Stepwise mutation of a nanobody against a Mycobacteriales carrier domain-containing protein

Target sequence, possibly a single domain of the protein: MPHPADDTLTHAVADLVAQATDGIIDVSSTETAGTSFADAGMTSLSFLRLVDALEIRYGIEIDLEHDIGSMRTVALIVEYLRAQGLP

Starting nanobody (VHH): DVQLVESGGGLVQPGGSLRLSCAASGFTFSDWDMSWFRQAPGKEREFIGAISYDGSSTYYAVSEKGRFTISRDNSKNTLYLQMNSLRPEDTAVYYCAAGILTADIDEPDGWLYWGQGTLVTVSS

Co-folded model of the target and the binder:
Amino acid sequence: MPHPADDTLTHAVADLVAQATDGIIDVSSTETAGTSFADAGMTSLSFLRLVDALEIRYGIEIDLEHDIGSMRTVALIVEYLRAQGLP
Amino acid sequence: DVQLVESGGGLVQPGGSLRLSCAASGFTFSDWDMSWFRQAPGKEREFIGAISYDGSSTYYAVSEKGRFTISRDNSKNTLYLQMNSLRPEDTAVYYCAAGILTADIDEPDGWLYWGQGTLVTVSS
């Protein structure tokens, strides 16, 4: 079942993507399902900034060796955060 | 531990073909984007191409001019590079790498894990 704040979390994650890329990838580019960060223009540096921002915002530790498959889209990141028990 | 092992390198004549393999272990191979790079003596590592985790997208350096084909078999945890119409300029150590596709895919520093390489020599 979707969490009652699913739209809110999706928007918050999309906003972190926009911040990590200095606005190159705007919120509307990633908030909908399916847009990969690579196709939207994410660089490797911006990707690492996003991971760091997620860890800080949500107080978690992301292990890229095991978690990289969950980091490809906003939707996948939201699912990952839910699995960590986050609202 | 993540381990990538390239094989299939060797001596080949100009105009010949060679197929390289990269055997992966220590991670869920089907979660990772993969790439090939090469390094000729005295040169920096050069991007050849990349393939998405599910094989649905491939990317090639402009310089390859359609001579090389990247593929993967997720059931065998193996990445491939088919090289055709080989030239002496293709002589290099060939490396596979694992990571995530980014807009700067030709930057070696953006790839997380690397094999030790396999030598390809193209000579008469």

The site comprised helix and loop residues of the target, including hydrophobic Phe47 and Ile68, polar Thr43 and Ser44, and charged Glu65 and Arg72. The starting binder met Glu65, Ile68, Gly69 and Arg72 with CDR1, and Arg72 with CDR2. Its CDR3 ran along target Gly41 to Ser44 and also reached Phe47, Glu65, Ile68 and Arg72. Numbering is sequential along each chain, not by an antibody scheme. All structures and binding outcomes here were predicted by computation, and none was measured.

In step 1, the CDR1 mutation D33M was predicted to be harmless. Asp33 had formed a salt bridge with target Arg72, whereas methionine found no stable partner. Binder Ile100 and Thr102 also lost packing, but Leu101 gained it against target Ala38 and Met42, perhaps in compensation. The starting design remained the reference, the best design so far.

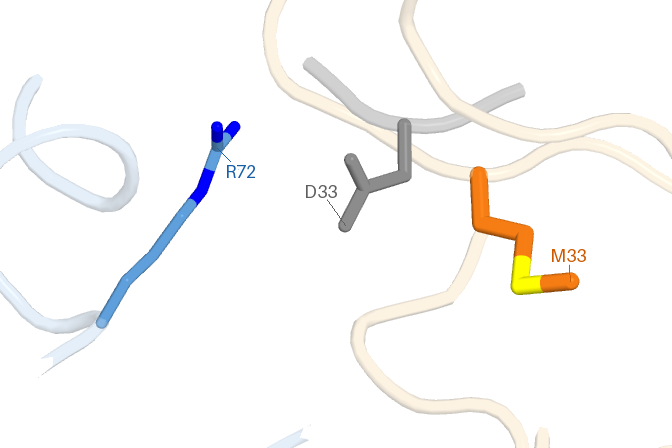
D33M beside target Arg72, with the old side chain in gray, the new one in orange and the target in blue. Each close-up shows one of several predicted models, with close polar atoms joined by dashes; some don't hold up in repeat predictions, and the text doesn't count them.

Step 2, Y53Q in CDR2, was expected to leave affinity about the same and was not kept. Glutamine lay against target Arg72 as tyrosine had, suggesting that this contact did not require a ring.

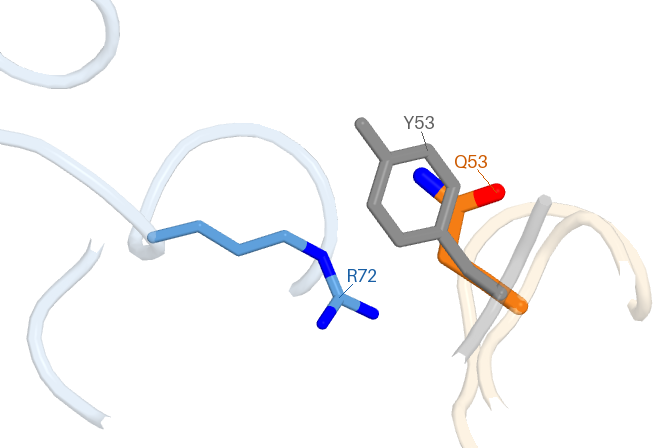
Y53Q beside target Arg72.

D31M, in step 3, was predicted to be neutral, so the reference stood. This CDR1 position stopped touching target Gly69 but kept its backbone hydrogen bond to target Arg72, which apparently did not depend on an acidic side chain.

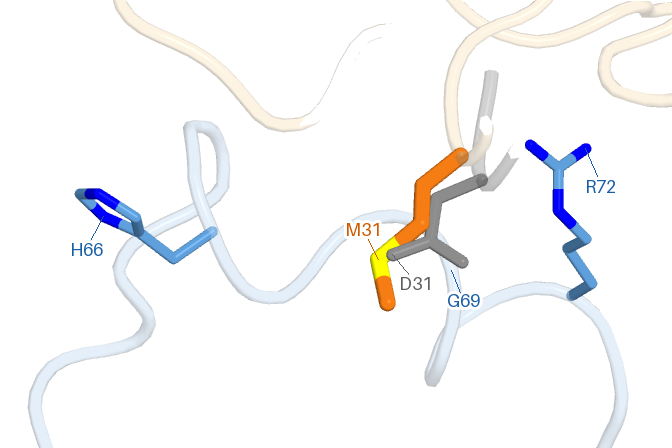
D31M with target His66, Gly69 and Arg72.

Step 4 combined D104E, G110K and L112G in CDR3 and was predicted to be very harmful. Asp104 had rested on target Thr43 and hydrogen-bonded to Ser44, while binder Gly110 only grazed that serine and Leu112 had no lasting contact. The mutant could not be placed reliably on the target, and no single mutation could be blamed.

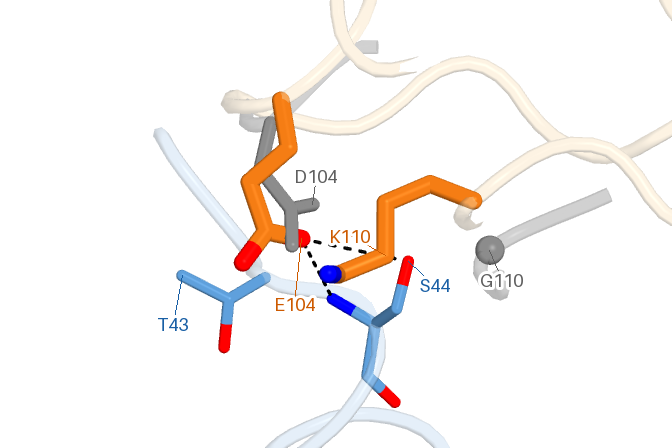
D104E and G110K with target Thr43 and Ser44.

In step 5, W32F in CDR1 was expected to enhance affinity, and the mutant became the reference. Both rings packed against target Glu65 and Ile68, so the contacts did not explain the gain. The smaller ring may simply have fitted better.

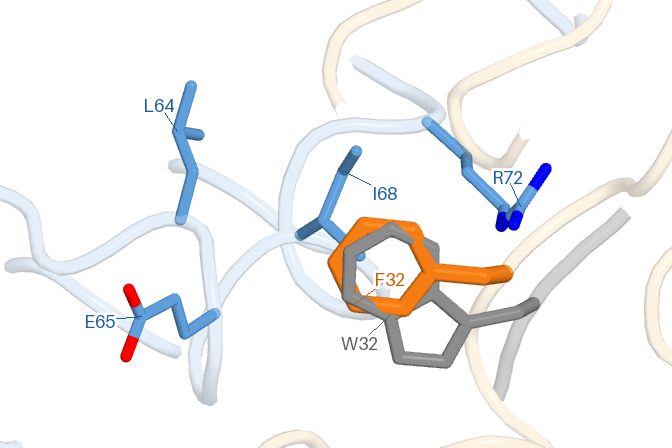
W32F with target Leu64, Glu65, Ile68 and Arg72.

Step 6 introduced D104L, which was expected to reduce affinity sharply. Leucine still touched target Thr43 but could not replace the hydrogen bonds from aspartate to the backbone and side chain of target Ser44. New contacts from binder Thr102, Gly110 and Leu112 apparently did not make up the loss.

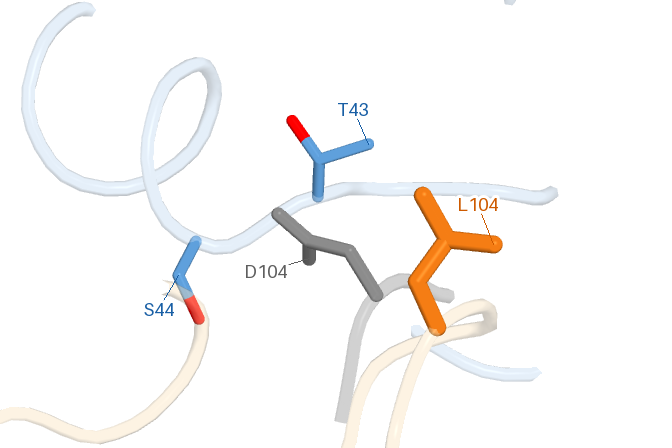
D104L with target Thr43 and Ser44.

For F32L, in step 7, the predicted effect was strongly harmful. Leucine retained target Ile68 but lost Glu65, which also parted from binder Phe27. A flat aromatic face may have been needed to lie along the glutamate while reaching the isoleucine.

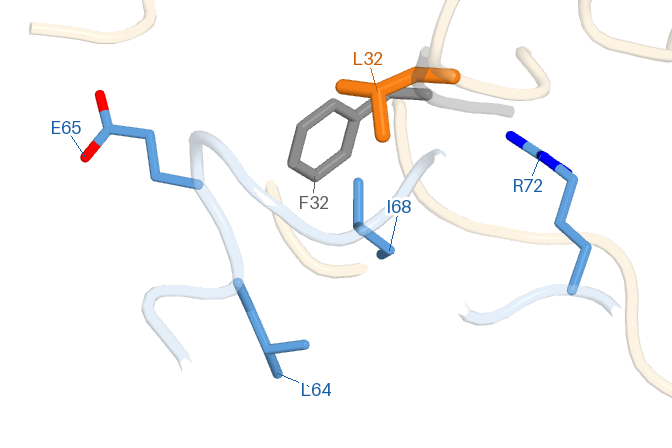
F32L with target Leu64, Glu65, Ile68 and Arg72.

Step 8 joined D31S in CDR1 with I105R and L112F in CDR3, a set predicted to be helpful and carried forward as the reference. Leu112 had only brushed the target, whereas Phe112 packed against its hydrophobic Phe47, Leu48 and Ile68. Ser31 kept the backbone hydrogen bond to target Arg72, and position 105 still had no stable contact. Binder Asp109 gained a backbone hydrogen bond to target Ser44, while binder Tyr113 loosened from target Glu65. The added hydrophobic packing was a plausible cause, but no variant isolated it.

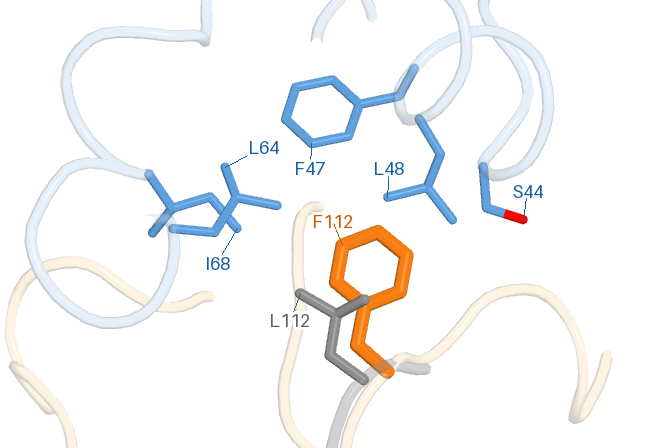
L112F with target Ser44, Phe47, Leu48, Leu64 and Ile68.

Y113P in CDR3, step 9, was expected to reduce affinity greatly. Tyrosine had made only glancing contact with target Glu65, and proline made no steady one. However, binder Phe112 lost target Phe47 and Leu48, and binder Asp109 lost its bond to target Ser44. Proline restricts the backbone and may have distorted the loop that presented these residues.

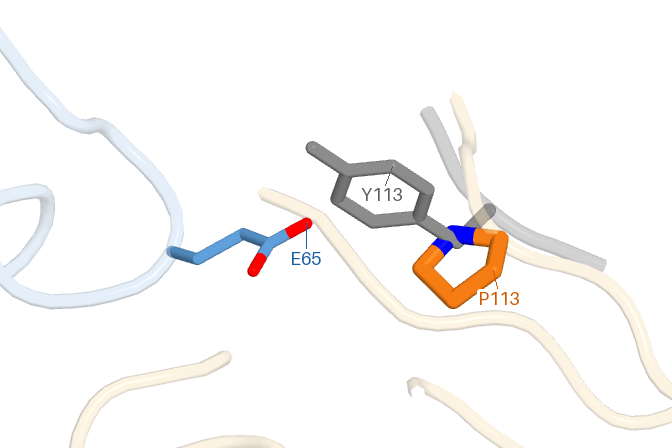
Y113P beside target Glu65.

In step 10, T28V and F32L in CDR1, together with T102N in CDR3, were predicted to be very harmful. Position 28 lost a backbone-to-backbone hydrogen bond with target Glu65, and Leu32 again retained only target Ile68. Asn102 touched target Met42 and Thr43 and hydrogen-bonded to Ser44. F32L had fared poorly alone and may have sufficed, leaving the effects of the other mutations unresolved.

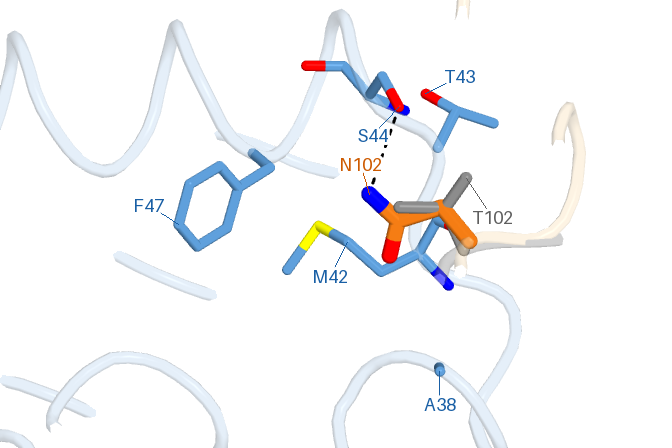
T102N with target Ala38, Met42, Thr43, Ser44 and Phe47.

Step 11, T102L, was expected to enhance affinity and gave the new reference. Threonine had contacted target Thr43 and Ser44; leucine kept both and extended to Phe37, Met42 and Phe47. The longer nonpolar side chain probably filled a hydrophobic recess that threonine could not. Binder Asp104 also gained packing against target Ser44.

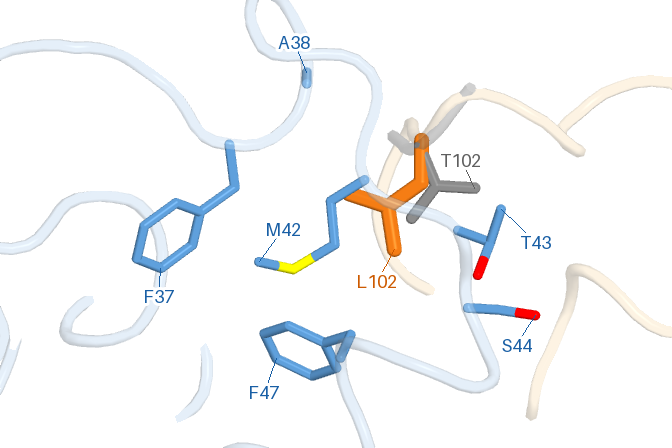
T102L with target Phe37, Ala38, Met42, Thr43, Ser44 and Phe47.

With F32R, in step 12, a large reduction in affinity was expected. Arginine made no stable contact where phenylalanine had met target Glu65 and Ile68, and the nanobody adopted a different pose. Despite the nearby glutamate, a flexible charged chain seemed a poor substitute for the ring.

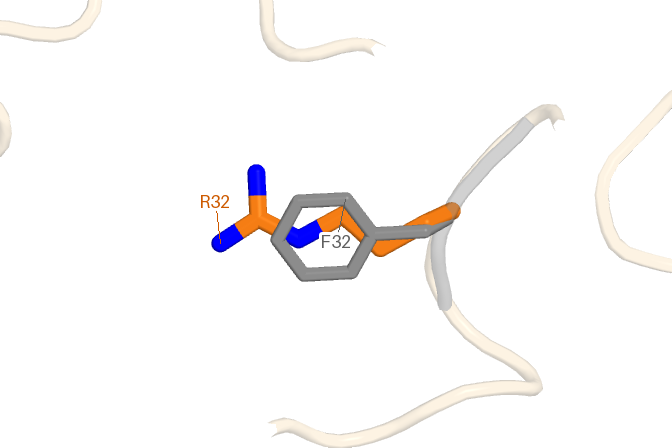
F32R, with the old binder laid onto the new pose and no target residue close enough to be drawn.

Step 13 restored starting residues through F32W, L102T and F112L, and was predicted to be severely harmful. Thr102 no longer reached target Phe37, Met42 or Phe47, and Leu112 had no persistent contact. Trp32 added packing against target Leu64 and a hydrogen bond to the Glu65 backbone. Lost hydrophobic packing in CDR3 probably mattered, although the contributions could not be separated.

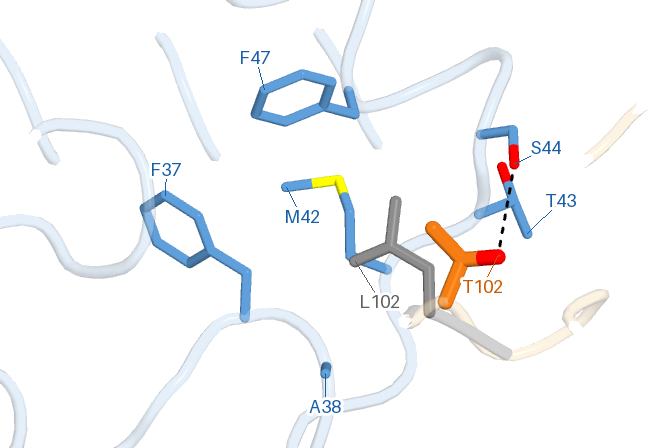
L102T with target Phe37, Ala38, Met42, Thr43, Ser44 and Phe47.

L102G, in step 14, was predicted to be harmful. Lacking a side chain, glycine only skimmed target Met42 and Thr43 and gave up Phe37, Ser44 and Phe47. Binder Ile100 and Ala103 also lost packing against target Ile68 and Gly41, respectively, suggesting that leucine both filled the recess and steadied its neighbors.

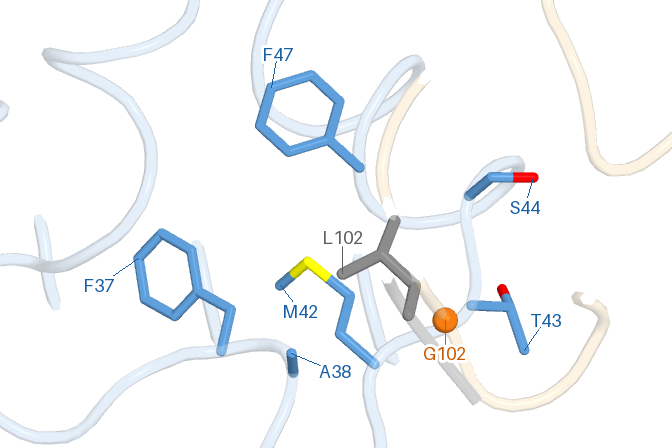
L102G with target Phe37, Ala38, Met42, Thr43, Ser44 and Phe47.

In step 15, D104Q was expected to reduce affinity. Glutamine stayed against target Thr43 but, although polar, did not reproduce the hydrogen bonds to target Ser44. As with leucine here, the result suggested that the serine was best met by a short carboxylate.

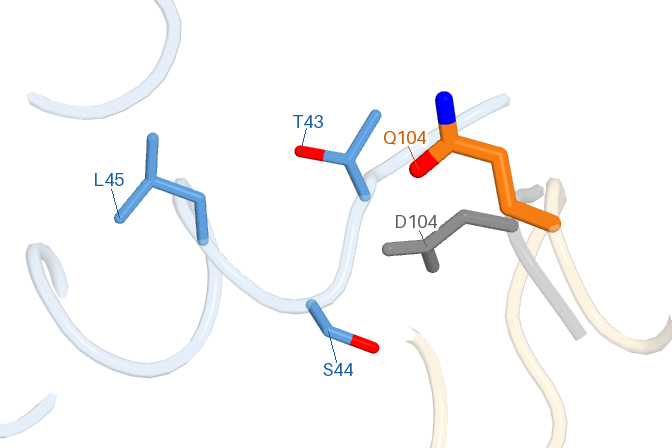
D104Q with target Thr43, Ser44 and Leu45.

Step 16 made Y113R, which was predicted to be harmful. Arginine formed a salt bridge with target Glu65, which tyrosine had scarcely touched, so the contacts did not account for the outcome. The cost of stripping water from the charges may have outweighed their attraction.

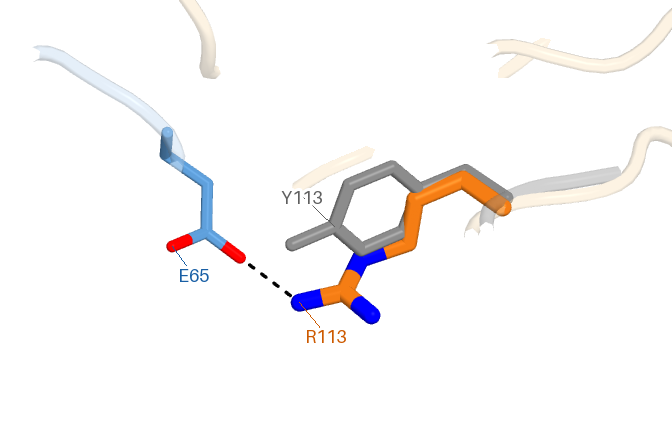
Y113R beside target Glu65.

The best design was the reference from step 11, which carried D31S, W32F, T102L, I105R and L112F. It was predicted to bind far better than the starting nanobody, and its interface was modelled with confidence.

Final sequence: DVQLVESGGGLVQPGGSLRLSCAASGFTFSSFDMSWFRQAPGKEREFIGAISYDGSSTYYAVSEKGRFTISRDNSKNTLYLQMNSLRPEDTAVYYCAAGILLADRDEPDGWFYWGQGTLVTVSS

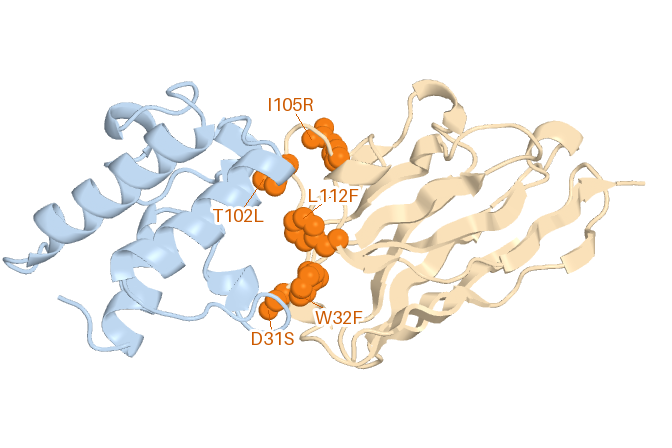
The whole final complex, with the target in pale blue, the binder in pale orange and the side chains that differ from the start as orange spheres.

Overall, the predictions favored a binder that covered the target's hydrophobic surface with well-fitted nonpolar side chains. These were leucine at 102 against target Phe37, Met42 and Phe47, phenylalanine at 32 against target Glu65 and Ile68, and probably phenylalanine at 112 against target Phe47, Leu48 and Ile68, although that position was never changed alone. They also favored aspartate at 104 for hydrogen bonding to target Ser44. Packing by binder Ile100 and backbone bonds from binder Thr28, Ser31 and Ala103 to target Glu65, Arg72 and Met42, respectively, accompanied this core, while binder positions 31, 33 and 53 tolerated the substitutions tried. The predictions argued against leucine or arginine at 32, small residues at 102, replacing Asp104, and proline or arginine at 113, even when a new charge offered a salt bridge.